A binder for the small subunit of bacterial exodeoxyribonuclease 7 must cover a long helical surface on which hydrophobic side chains lie among acidic and polar ones. The chemical problem is to bury the former without leaving the latter short of partners. No experiment stands behind what follows: structures and binding effects alike are computed predictions.

Target sequence: MKPSKPQGLSFEKSLEKLEGLVKKLESGELSLEDSVQAFEEGVELSNFCSQKLDEAEKKVEILLTKDGTLKKEPFEA

Starting binder: SPEEEIKRALKERMRSSMAQLEETAARNAVALENIEEGDGADEILEKIDRLNELLARLMGVMGELVARQ

Predicted structure:
Amino acid sequence: MKPSKPQGLSFEKSLEKLEGLVKKLESGELSLEDSVQAFEEGVELSNFCSQKLDEAEKKVEILLTKDGTLKKEPFEA
Amino acid sequence: SPEEEIKRALKERMRSSMAQLEETAARNAVALENIEEGDGADEILEKIDRLNELLARLMGVMGELVARQ
Repeated sequence: MKPSKPQGLSFEKSLEKLEGLVKKLESGELSLEDSVQAFEEGVELSNFCSQKLDEAEKKVEILLTKDGTLKKEPFEA
Repeated sequence: SPEEEIKRALKERMRSSMAQLEETAARNAVALENIEEGDGADEILEKIDRLNELLARLMGVMGELVARQ
């Protein structure tokens, strides 16, 4: 994934896009080459989403056993 | 033949992409395990679960595609 590729995308929008790619791949309507390209795009989105979750986890006071520690705004950015 | 070279390149891309995806899924699984030991309901847990489900589906679809080649 290039550093600028997911710029401006929210986590939720990226997740929606990933789901769309998955559904398109599952439909079986893509050629082999288009399927590989869509899969690669999905991997890039997956890495982006994973990075956003990791960042949110670190910014949120996620202490094991602490009640109510995970109502966090940065996760929605 | 040129056609065989193109197919070989596609298979290599598929293998490389699958390896990256498997690594990402493994990291997310560890993150989910660490958070699940908390007490409260967590939006981040729900989002990790949704992401992991999509990753599993993505891996499954690519596995089927590879098998058909």

The 69-residue binder lays two helices, joined by a loop, against this surface. Each mutant is made from the incumbent, the best design so far, and compared with it.

The binding outlook for T24I is likely positive. In the binder's first helix, threonine packs against target S46 and hydrogen-bonds to target N47. Isoleucine gives up that bond but packs against both residues, suggesting that nonpolar coverage is worth more here. The mutant becomes the incumbent.

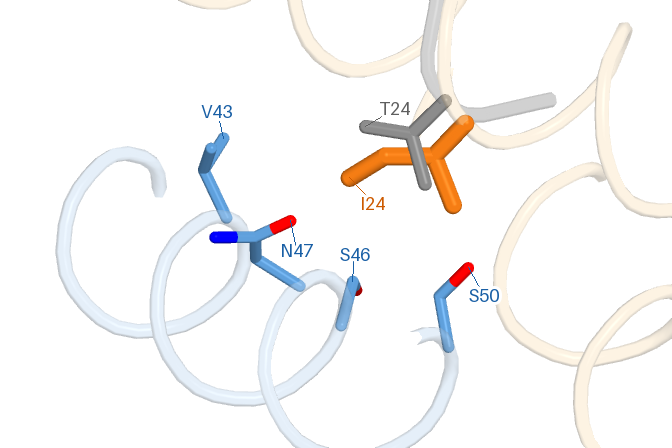
T24I beside target V43, S46, N47 and S50, with the old side chain gray, the new one orange and target residues blue. In every panel, a dashed line is a polar contact in that particular model; the text goes by what most predictions agree on, which may be fewer bonds.

In silico, S17F should lower affinity. This first-helix serine touches only target F39, whereas phenylalanine also reaches E40 and V43. However, binder L10 loses target E33, and binder R13 no longer packs against target E40. The ring may disturb its neighbors' fit, so serine stays.

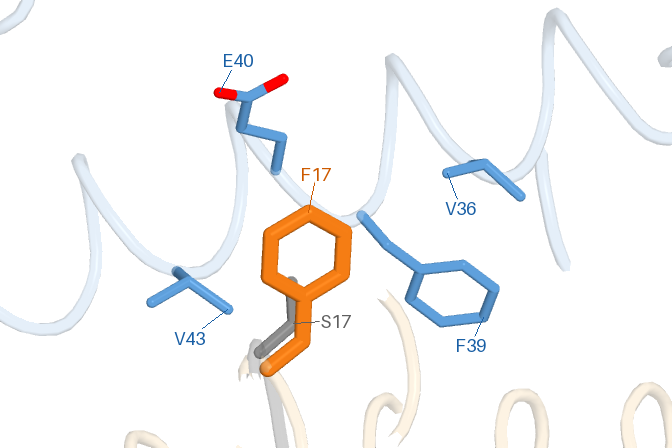
S17F with target V36, F39, E40 and V43.

The L54D+L58F mutant is predicted to be much the weaker binder. Both positions lie in the second helix. Phenylalanine extends the leucine's contacts with target V22, F39 and G42 to L18, L21 and L25. Aspartate still meets target L18 and E19, but sets a negative charge beside the glutamate. Repulsion is a plausible cost, although this pair alone cannot apportion the blame.

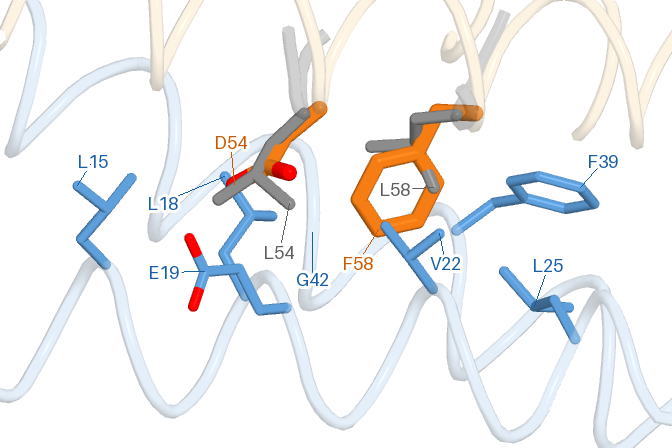
L54D+L58F with target L15, L18, E19, V22, L25, F39 and G42.

The binder bearing S17L is expected to hold the target less well than the incumbent. Like phenylalanine, leucine adds target E40 and V43 to the serine's contact with F39, while binder L10 again loses target E33. The difficulty seems to be bulk rather than aromaticity.

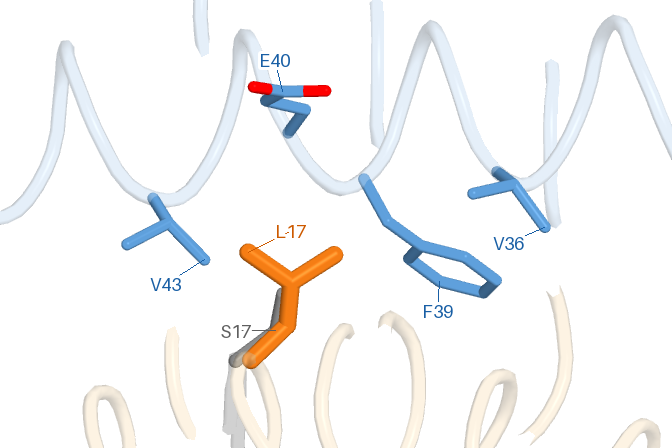
S17L with target V36, F39, E40 and V43.

Under L65M, computed affinity hardly moves. Near the end of the second helix, methionine keeps the leucine's contact with target L32 and adds S35. Either hydrophobic side chain appears adequate, and the incumbent keeps leucine.

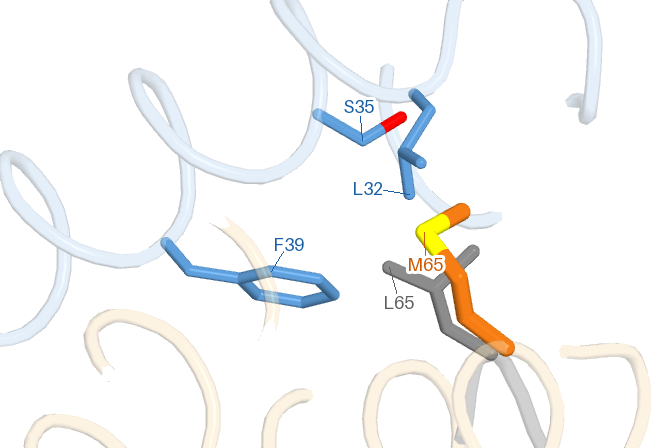
L65M with target L32, S35 and F39.

With R57K, the binder roughly matches the incumbent in predicted binding. The second-helix arginine packs against target V22 and forms a salt bridge with target E26. Lysine retains only the packing, so this particular bridge seems dispensable when a flexible, positive side chain remains. Arginine is kept.

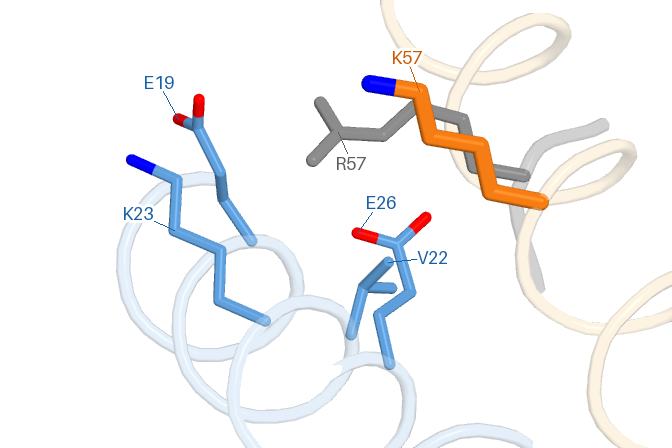
R57K with target E19, V22, K23 and E26.

For E36R, the binding outlook is likely negative. Neither glutamate nor arginine at this loop position touches the target consistently, and binder N34 actually gains a hydrogen bond to target E57. The contacts do not explain the decline.

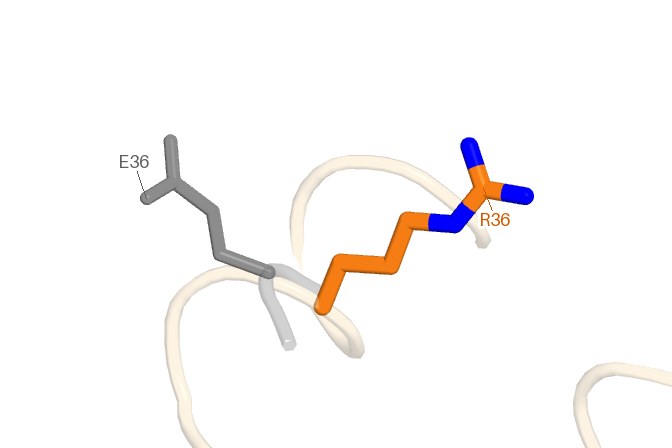
E36R, with the old binder laid onto the new pose and no target residue near enough to draw.

The calculations indicate that S17T+I44A should reduce affinity. Threonine adds target V43 to the serine's contact with F39. In the second helix, alanine loses the isoleucine's packing against target A56 and E57, and binder L51 loses target L53. Lost hydrophobic coverage is a reasonable suspect, but neither substitution is tested alone.

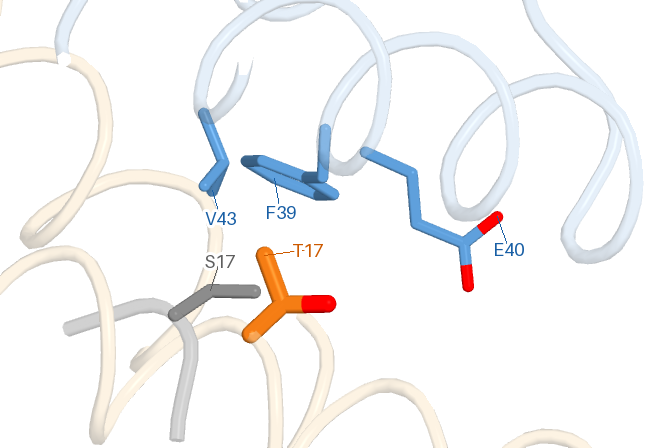
S17T with target F39, E40 and V43.

Built from the incumbent, I24Q+A31Y is modelled as the weaker binder. Glutamine keeps the isoleucine's contacts with target S46 and N47 and adds a hydrogen bond to S46. In the first helix, A31 only grazes target E57; tyrosine packs against both E57 and L53 and hydrogen-bonds to the latter's backbone. Binder L51 meanwhile loses target L53. The new bonds may not repay the cost of stripping water from polar groups, though the two effects cannot be separated.

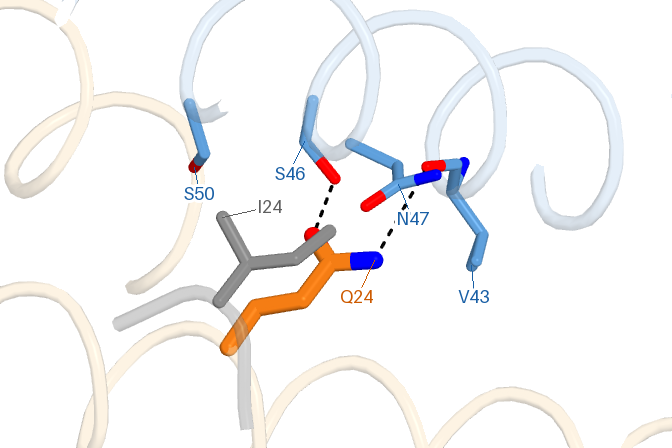
I24Q with target V43, S46, N47 and S50.

Carrying L58F alone, the binder is predicted to grip less tightly. The ring adds target L21 and L25 to the leucine's V22, F39 and G42, but binder L51 loses target L53 and binder L54 loses target L18. It may wedge the second helix out of position. The decline is smaller than with L54D+L58F, implying that aspartate imposes a further cost there.

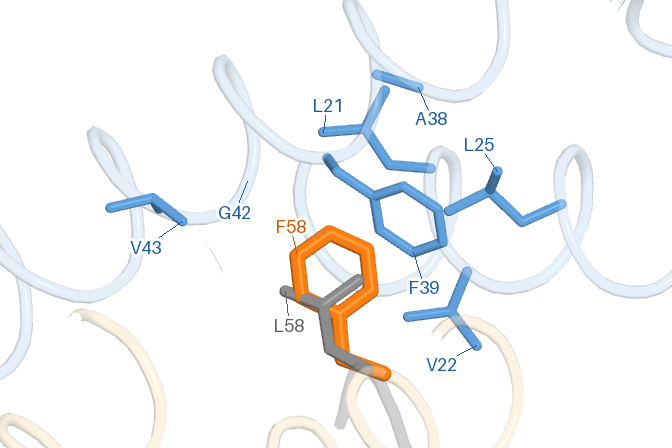
L58F with target L21, V22, L25, A38, F39, G42 and V43.

Under R27K+L58Q, predicted affinity rises sharply. The first-helix arginine merely brushes target N47, S50 and D54, whereas lysine forms a salt bridge with D54. Glutamine gives up the leucine's contact with target G42, keeps V22 and F39, and hydrogen-bonds to target S46. Its methylene groups can pack while its amide finds a polar partner. These gains appear to outweigh the loss of binder K47's bridge to target E12 and binder L51's packing on target L53. Neither substitution can be credited alone, and both enter the incumbent.

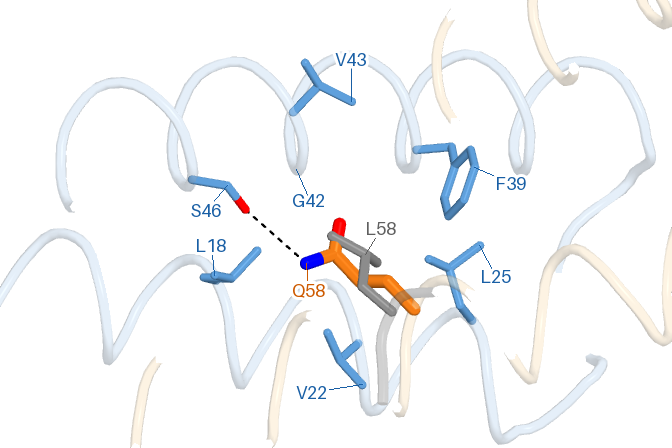
L58Q with target L18, V22, L25, F39, G42, V43 and S46.

With R57F, the binder falls far short of the new incumbent in computed binding. Phenylalanine touches target V22 and E26 but cannot form the arginine's salt bridge. Since lysine also lacked that bridge without penalty in the earlier design, the likelier problem is a rigid, uncharged ring beside an acid. Farther away, binder K27 loses target D54 and binder I44 loses target V60.

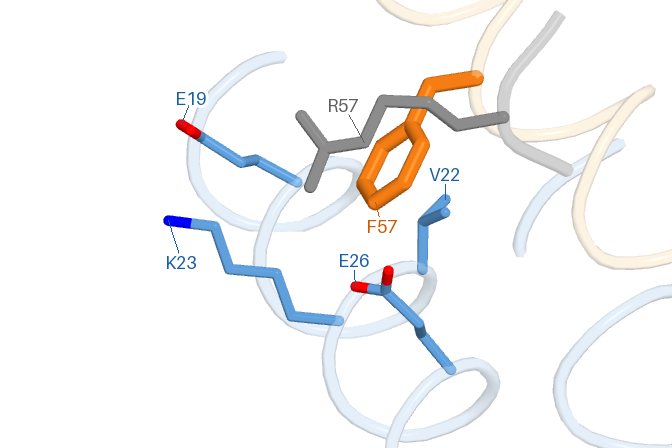
R57F with target E19, V22, K23 and E26.

The outlook for S17F+D39P binding is likely negative. Phenylalanine again spreads from target F39 to E40 and V43. In the loop, aspartate scarcely touches target V60, while proline packs against target P74. The result agrees with S17F alone, leaving the proline's contribution uncertain.

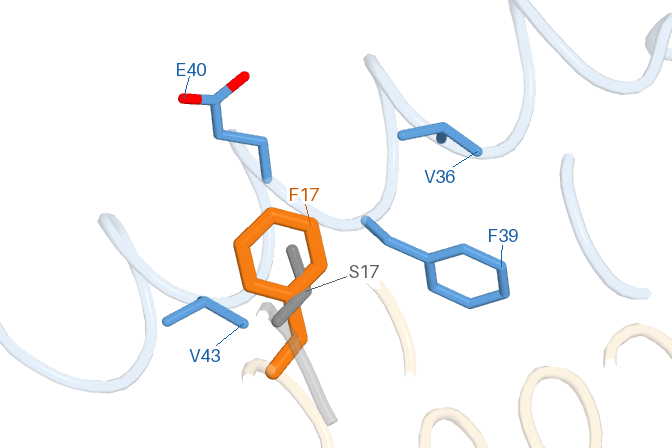
S17F with target V36, F39, E40 and V43.

In silico, I48V+Q69N should lower affinity greatly. Each side chain loses one carbon yet keeps its partner: target L53 for position 48 in the second helix, and target L32 for the terminal position 69. Elsewhere, binder K27 loses its bridge to target D54 and binder L54 loses target L15. Shortening may shift the fit, but the local contacts do not account for so large an effect.

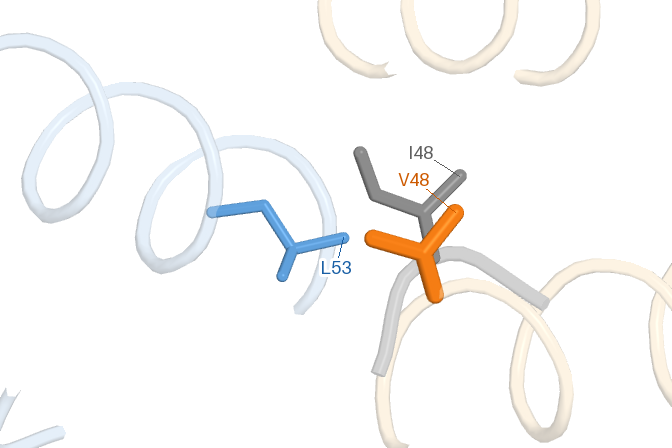
I48V with target L53.

The I24T+A56P mutant is predicted to be a far weaker binder. No reliable pose emerges, so its contacts cannot be read. Threonine reverses the isoleucine substitution beside target S46 and N47, while proline replaces a second-helix alanine with no consistent target contact. Because the starting design accommodates threonine, helix disruption by proline, which lacks a backbone amide hydrogen, is the likelier cause.

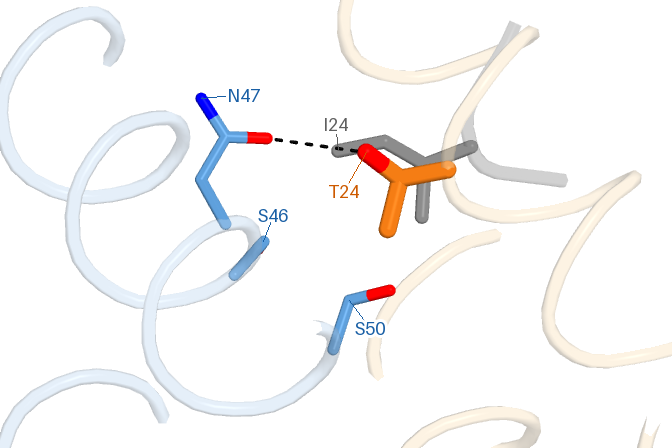
I24T with target S46, N47 and S50.

The binder bearing R50S is expected to adhere much less well. This second-helix arginine forms a salt bridge with target E12 and packs against target L15; serine loses the bridge and only skims L15. Binder K47 regains target E12, but binder K27 loses target D54 and binder I44 loses target V60. Length and charge probably both matter here.

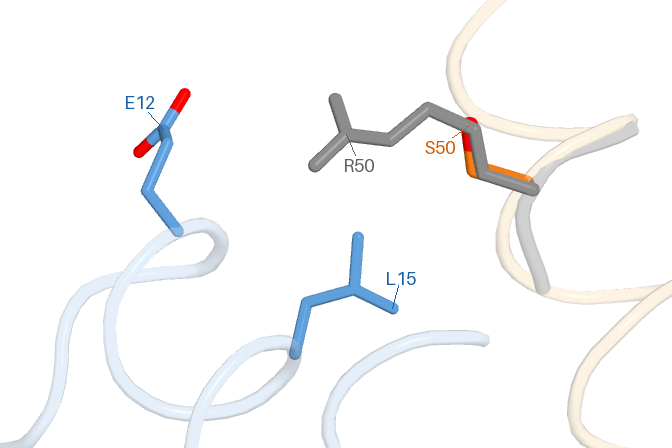
R50S with target E12 and L15.

Under S17F+L55I, modelled affinity drops steeply. Phenylalanine adds target V36, E40 and V43 to F39, and in the second helix isoleucine packs against target S46, which leucine hardly reaches. Yet binder K27, I44 and L65 lose target D54, V60 and L32, respectively. Local gains seem to come at the expense of the wider fit, with each substitution's share unresolved.

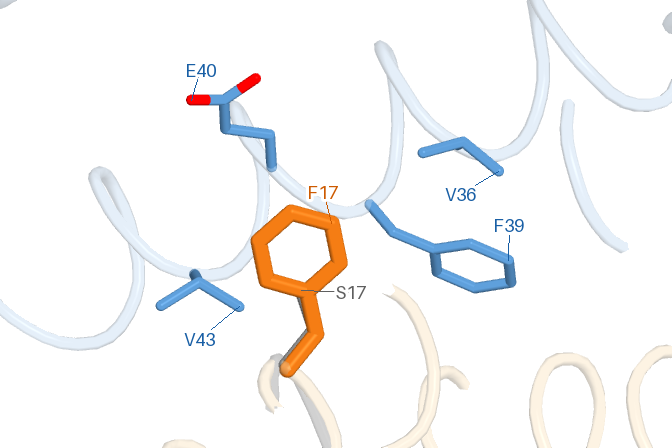
S17F with target V36, F39, E40 and V43.

The best design overall is therefore T24I+R27K+L58Q, which has a confidently modelled interface and is predicted to bind far better than the starting design.

Final binder: SPEEEIKRALKERMRSSMAQLEEIAAKNAVALENIEEGDGADEILEKIDRLNELLARQMGVMGELVARQ

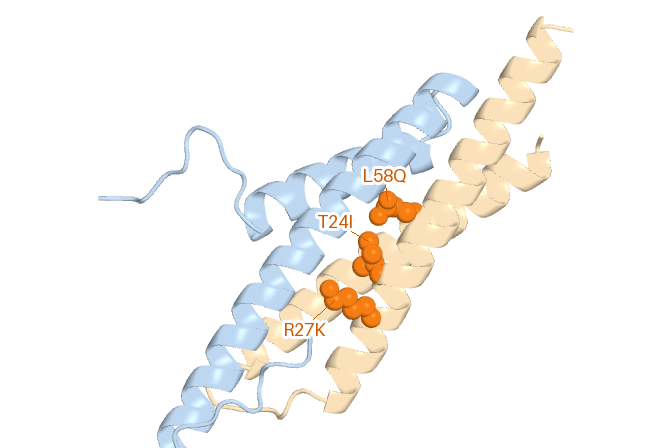
The whole final complex, with the target pale blue, the binder pale orange and side chains that differ from the start as orange spheres.

The predictions favor continuous hydrophobic coverage by moderately sized side chains. Binder L10, M14 and L65 cover target L32 and V36; binder L21 and M62 meet target F39; and binder L51 and L54 share target L15. Binder I44 and I48 continue this coverage over target L53, A56 and V60, while isoleucine at binder position 24 suits target S46 and N47.

Polar groups are favored where they have partners. Lysine at binder position 27 pairs with target D54, in combination with glutamine at 58, which reaches target S46. Binder position 50 calls for arginine's reach toward target E12, and position 57 accepts arginine or lysine near target E26.

The predictions argue against enlarging binder S17, placing phenylalanine at 57 or 58, or setting an acid at 54 beside target E19. Less directly, they discourage shortening the isoleucines at 44 and 48 or putting proline in the second helix. On this surface, an added contact appears useful only if the rest of the interface still fits.